Interviewer: The target is a biliverdin-producing heme oxygenase from an uncultured Tateyamaria species: MRDTFRTVLRRATHDDHERVDHMLSQLDITDHGGFGQFLGIHSTCFQAMRDATPEPSIAHAALSDMLLRIGQDLEKLSESAIVGEVPTLAPVDPLALDYVLEGSRLGTRVLKTQWMETADARVTQADRYFSMVTDAGRWREVCETLSAIDPQSPRATAIIADARALFEMFYTVSKTRIQPTDACPHRAPDA

The starting minibinder is: MRFSREEYRELSMIVWYFIFGRESPAAAEFIASDGFDEFIKNHTAPELFAKLLRLAEEEERRR

Predicted structure:
């Protein structure tokens, strides 16, 4: 049986995606601090993605809406967004961006369920990002378009590389915020 | 909380499997629905997997 390009893409990015999920899952998004870190990571990454996206586009509009919602939530949390080190992305294939963006939006449903368990009123009030409507129809369209790509084409190779670069950005930004190296263990010897 | 962080990660991996691995529109529609939120409140990760698998298999059998 011949693999569709969608299957090839999923296999090629599986480990990248899993690594990002593992890193983000360390955040307690029911807590004010953990939710602020979650939003800050996404703000940073979505800004980099929007900067790399031509206007007009569906993706640019979606990223703009998400960034607006995150900004409103960070204001409610009395947290300033830390965006001083937004990565610069090389231009990416629009399908790679759609794949990562729309797949992650649909996959965020479990995070919303976790977030809804909060007992912190500050977190409850910061509800603009998670009140965003999830649209399985858009994901279906992206998947149909990907399935039409010839897996052996130069475009297929570019889409894989670009999707991996996007996941790598999420991983790097997440790791920096969650596991900073500023705690280099200057453990004084007991003597 | 009803689930540990590791249990929430397990739920996420199940969702991603059905979105990306099975390529199931029926599973994706359920995941996007309010029914998913209610299901997660009352069920375990293995029960979610079984639910999504039934949806995907029923869909695959239709012509």

Designer: All structures and binding changes here are computed, and none is confirmed by measurement.

Interviewer: Does W16Y bind better or worse than the starting design?

Designer: Better, by prediction. In the binder's first helix, tryptophan packs and hydrogen-bonds with target H17. Tyrosine keeps that packing, adds packing on target H14 and moves the hydrogen bond there. Its hydroxyl-tipped ring seems to suit the histidine pair. This becomes the working design.

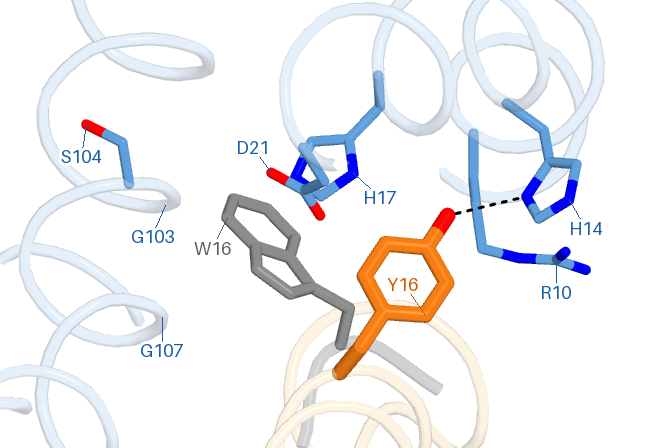
W16Y near target H14 and H17, with the old side chain gray, the new one orange and target residues blue. Each close-up shows one of several predicted models, with close polar atoms joined by dashes; a bond that most other predictions lack is treated as absent in the text.

Interviewer: Does D37E make the binder stickier?

Designer: Yes, it is predicted to be stickier. Aspartate in the third helix forms a salt bridge with target R109. Glutamate, one carbon longer, packs against and pairs with both R109 and K112, so reach probably explains the gain. The edit stays.

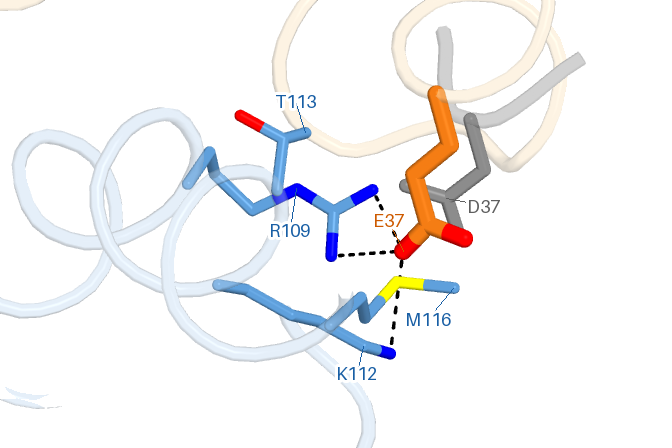
D37E with target R109 and K112.

Interviewer: Verdict on R22S?

Designer: Detrimental, in the model. This arginine ends the first helix and has no lasting target contact, while serine gains a backbone hydrogen bond to target R6. The contacts don't explain the decline, and arginine stays.

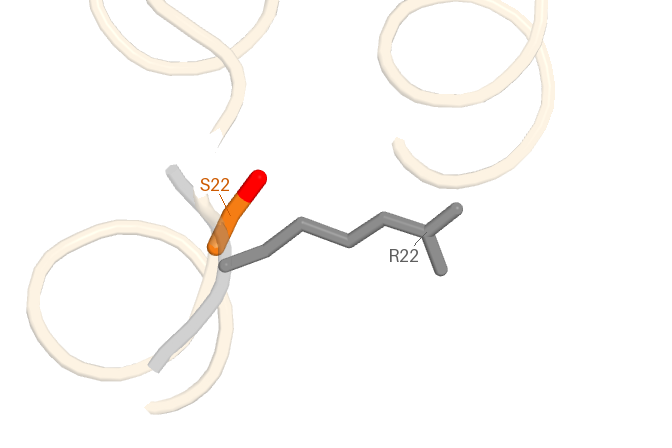
R22S, with no target residue close enough to draw.

Interviewer: Does G21A strengthen, weaken or preserve binding?

Designer: It weakens it greatly, by this estimate. The glycine, late in the first helix, only grazes target R10. With alanine, no reliable binding arrangement emerges. There may be no room for a methyl group, or the backbone may need a shape that favors glycine.

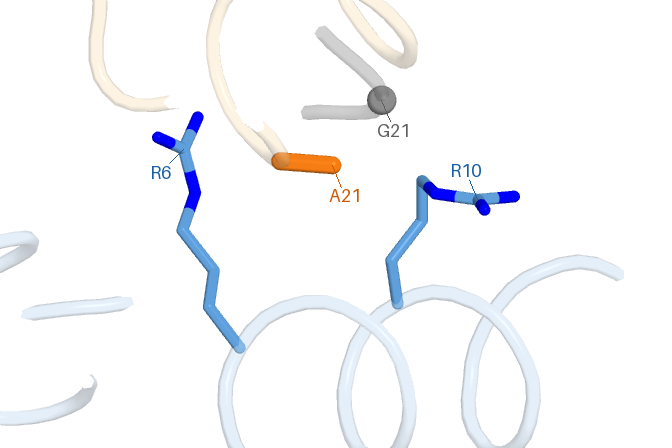
G21A laid onto the earlier pose, near target R6 and R10.

Interviewer: Is I19K likely to hurt the interaction?

Designer: Yes, it likely hurts badly. This first-helix isoleucine rests against target L106 and W139, and its backbone hydrogen-bonds to target R6. The lysine design has no convincing placement, plausibly because it forces a charge into a greasy patch.

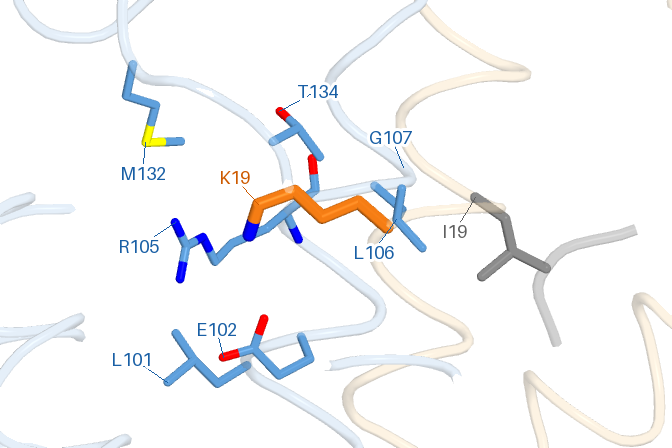
I19K laid onto the earlier pose, near target E102, R105 and L106.

Interviewer: Is P25Q better or worse than the working design?

Designer: Much better, by prediction. Proline at the start of the second helix packs on target R140. Glutamine keeps that contact and hydrogen-bonds to the backbone of target A136, which proline's side chain cannot do. Binder F20 and E23 also gain hydrogen bonds, to target R10 and T7, so the whole region may settle better. P25Q joins the working design.

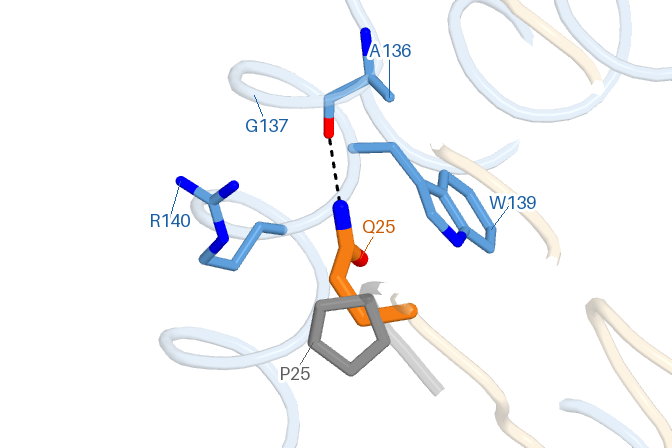
P25Q with target A136 and R140.

Interviewer: Does K41R make it stickier?

Designer: No, the model has it about equally sticky. Both residues only brush target M116 from the third helix, so exchanging positive side chains probably matters little here. Lysine stays.

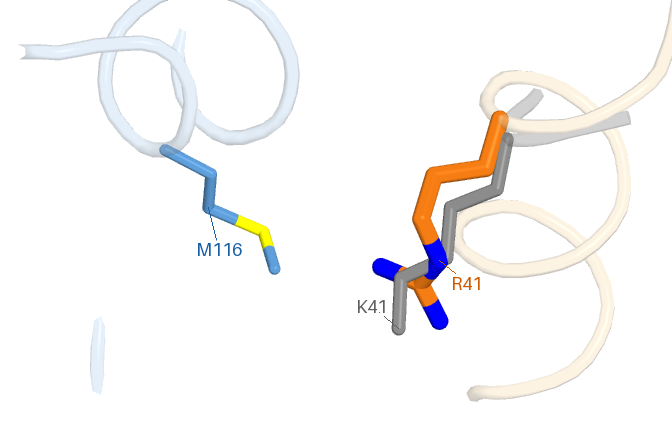
K41R beside target M116.

Interviewer: Your verdict on E37I?

Designer: Strongly detrimental, as computed. Isoleucine cannot form this third-helix glutamate's salt bridges to target R109 and K112, and the model finds no dependable complex. That suggests hydrophobic bulk is no substitute for the charge.

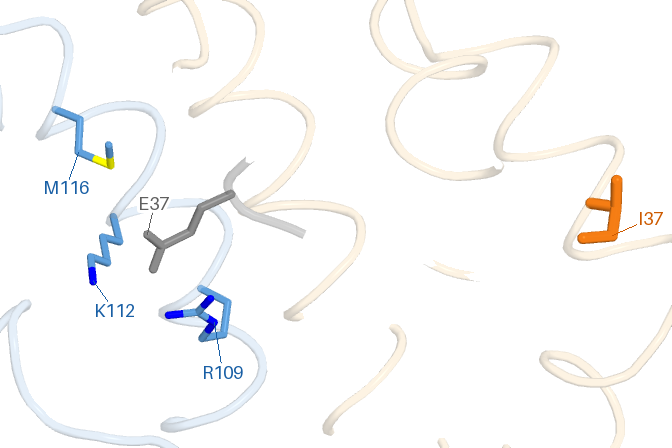
E37I laid onto the earlier pose, near target R109 and K112.

Interviewer: What is your estimate for E23L?

Designer: It weakens binding, by this estimate. Glutamate, in the loop after the first helix, packs on target R6 and hydrogen-bonds to T7. Leucine trades that bond for packing on target Y99, W139, C143 and L146, while binder Y16 loses target H14. The extra greasy contact may come at the price of a shifted fit.

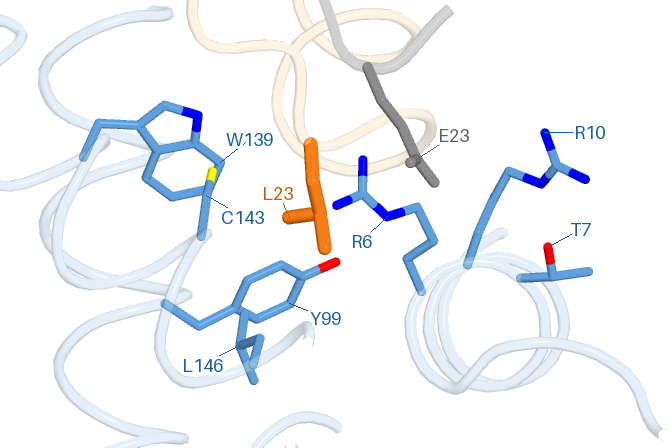
E23L among target R6, Y99, W139, C143 and L146.

Interviewer: Is F36Q likely to hurt?

Designer: Yes, severe harm is expected. This third-helix phenylalanine lies against target R109, V110 and T113. Glutamine leaves the binder without a credible pose, probably because a flexible polar chain cannot replace the ring's broad nonpolar face.

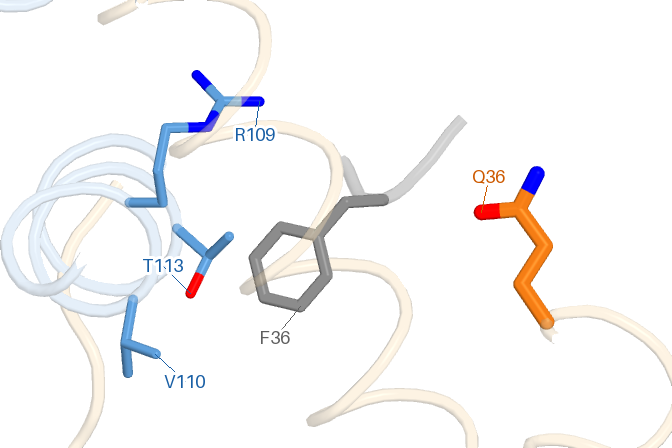
F36Q laid onto the earlier pose, near target R109, V110 and T113.

Interviewer: Does E23R bind better or worse?

Designer: Far worse, by prediction. Arginine in this loop still touches target R6 and reaches C143, but it loses the T7 hydrogen bond and puts a positive charge beside R6. Binder F20 also loses its bond to target R10. Repulsion may explain why this fares worse than leucine.

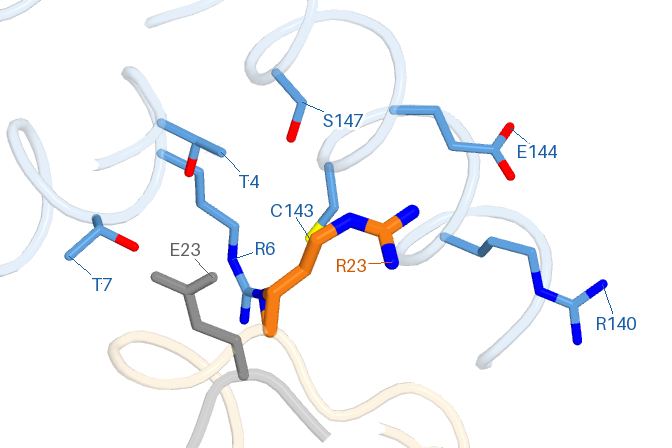
E23R with target R6, T7 and C143.

Interviewer: Does E37S make it stickier?

Designer: No, it is modelled as much less sticky. Serine packs and hydrogen-bonds with target T113 but gives up both salt bridges, to R109 and K112. Taken with aspartate and isoleucine, this suggests the position needs a negative charge, ideally with glutamate's reach.

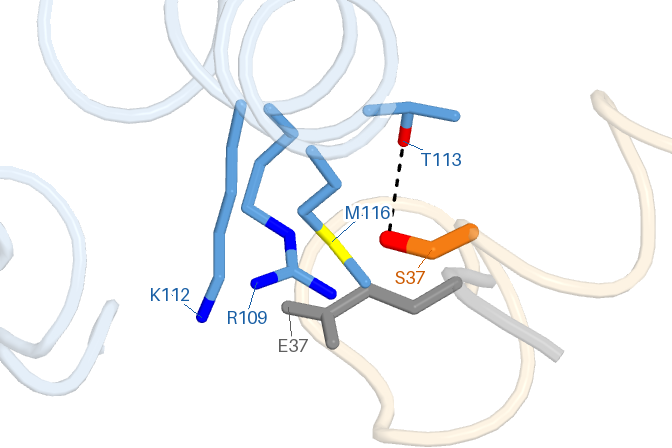
E37S with target R109, K112 and T113.

Interviewer: Verdict on R2Y?

Designer: Detrimental, by prediction. In the binder's opening loop, arginine's backbone hydrogen-bonds to target E117, whereas tyrosine only packs against it. Losing that bond, and a positive charge near an acid, may account for the drop.

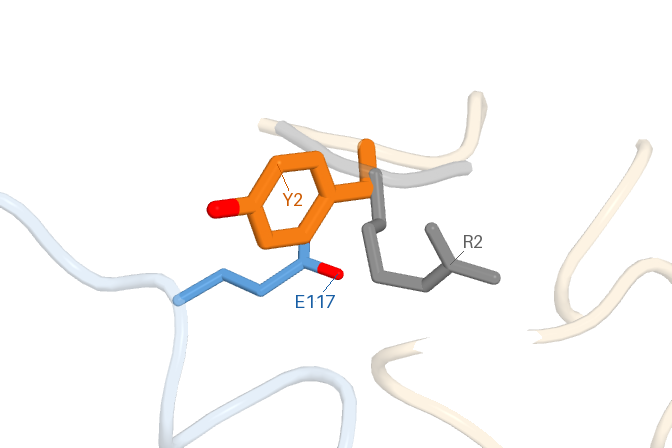
R2Y beside target E117.

Interviewer: Does I19L strengthen, weaken or preserve binding?

Designer: It preserves it, by this estimate. Leucine keeps the backbone bond to target R6 and the packing on L106, though it loses W139. Set against lysine, this suggests nonpolar character matters more than exact branching. With no gain, isoleucine stays.

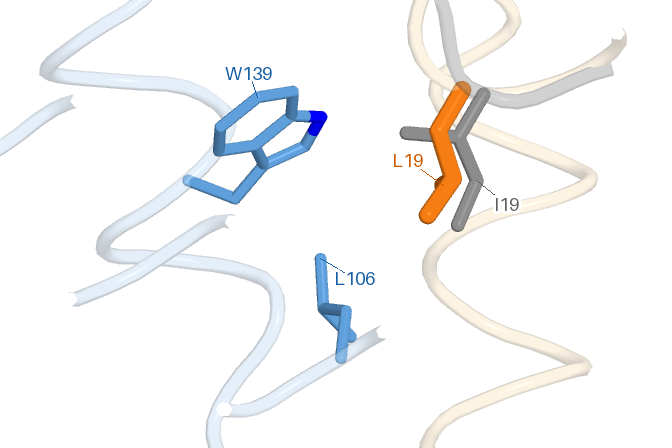
I19L with target L106 and W139.

Interviewer: Is E29K likely to hurt?

Designer: Yes, it likely hurts a great deal. This second-helix glutamate packs on target A136 and forms a salt bridge with R140. Lysine hardly reaches A136 and loses the bridge, presumably making a poor neighbor for the positive arginine.

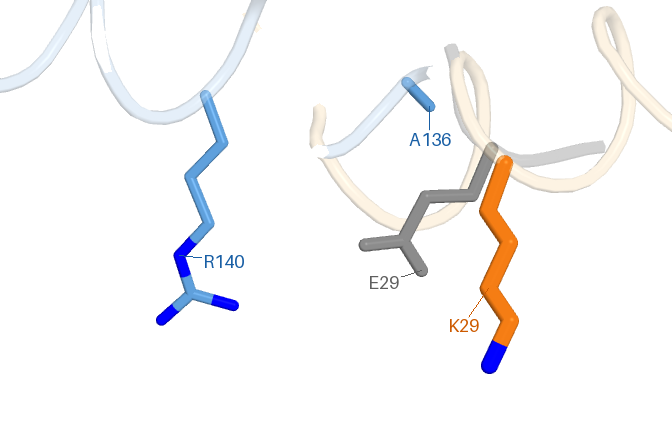
E29K with target A136 and R140.

Interviewer: Is L11E better or worse?

Designer: Predicted binding drops sharply. The first-helix leucine only skims target V110, and glutamate makes no stable contact. Binder R2 and Y8 also lose hydrogen bonds to target E117 and T113. The light direct contact hardly explains so large a loss; perhaps leucine supports the binder's own fold.

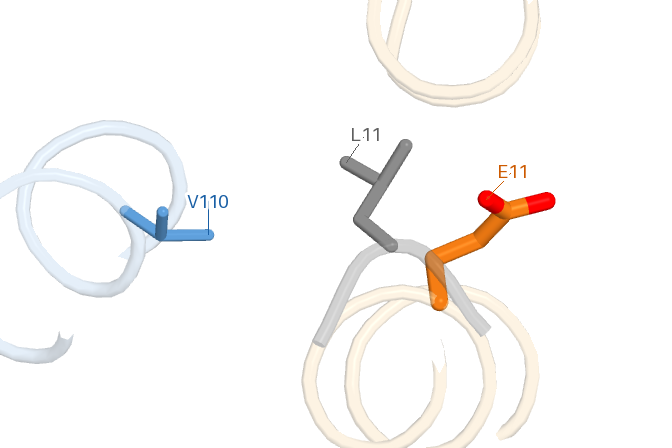
L11E near target V110.

Interviewer: Does I40L make it stickier?

Designer: No, about equally sticky in the model. Either residue packs on target T113 from the third helix, though binder F36 loses its T113 contact with leucine. The two similar nonpolar chains seem interchangeable, and isoleucine stays.

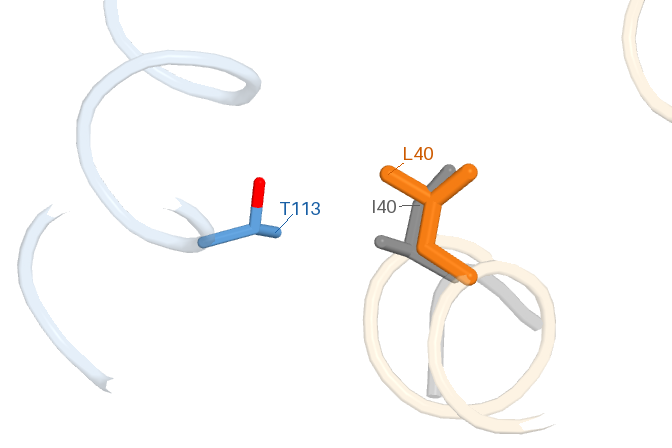
I40L beside target T113.

Interviewer: Verdict on A28M?

Designer: Strongly detrimental, as computed. This second-helix alanine sits in faint contact with target L106, A136 and W139. Methionine packs on W139, but binder E29 loses its packing on target A136, and binder Y16 its packing on target H14. The larger chain may wedge the surfaces apart.

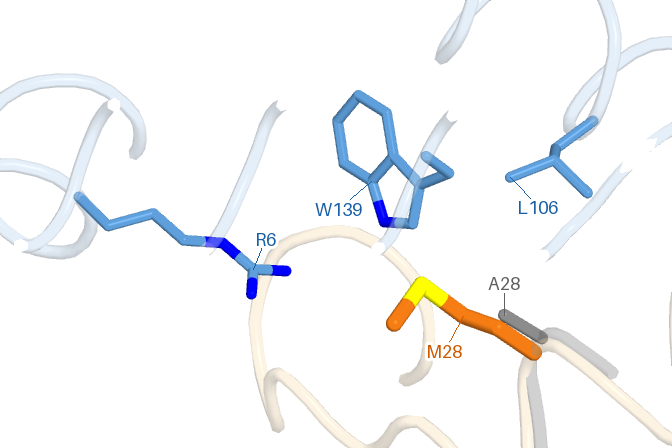
A28M with target L106 and W139.

Interviewer: Which design is best overall?

Designer: W16Y/P25Q/D37E, which is predicted to bind far better than the start, with a confidently modelled interface.

Its sequence is: MRFSREEYRELSMIVYYFIFGRESQAAAEFIASDGFEEFIKNHTAPELFAKLLRLAEEEERRR

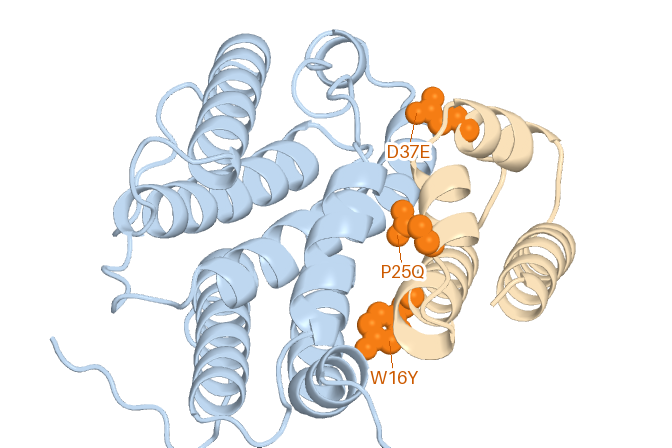
The final complex, with the target pale blue, the binder pale orange and the changed side chains as orange spheres.

Interviewer: What does this target want from a binder?

Designer: The predictions favor a nonpolar center flanked by acids that meet the target's positive residues. At the center, binder position 19 takes isoleucine or leucine against target L106, and binder F36 covers target R109, V110 and T113. Binder F20, though never varied, packs on target Y99 and W139.

Around these, the predictions favor binder E37 for target R109 and K112, binder E29 for target R140, and binder E23 beside target R6 and T7. Binder Y16 supplies a hydrogen bond to target H14, and binder Q25 one to the backbone of target A136.

They argue against reversing or removing those acids, putting charge at binder positions 11 or 19, swapping F36 for a polar chain, or enlarging G21 or A28. Binder R2 and R22 are best kept, while positions 40 and 41 tolerate conservative swaps. A new contact is no guarantee of better predicted binding, especially when it displaces existing ones.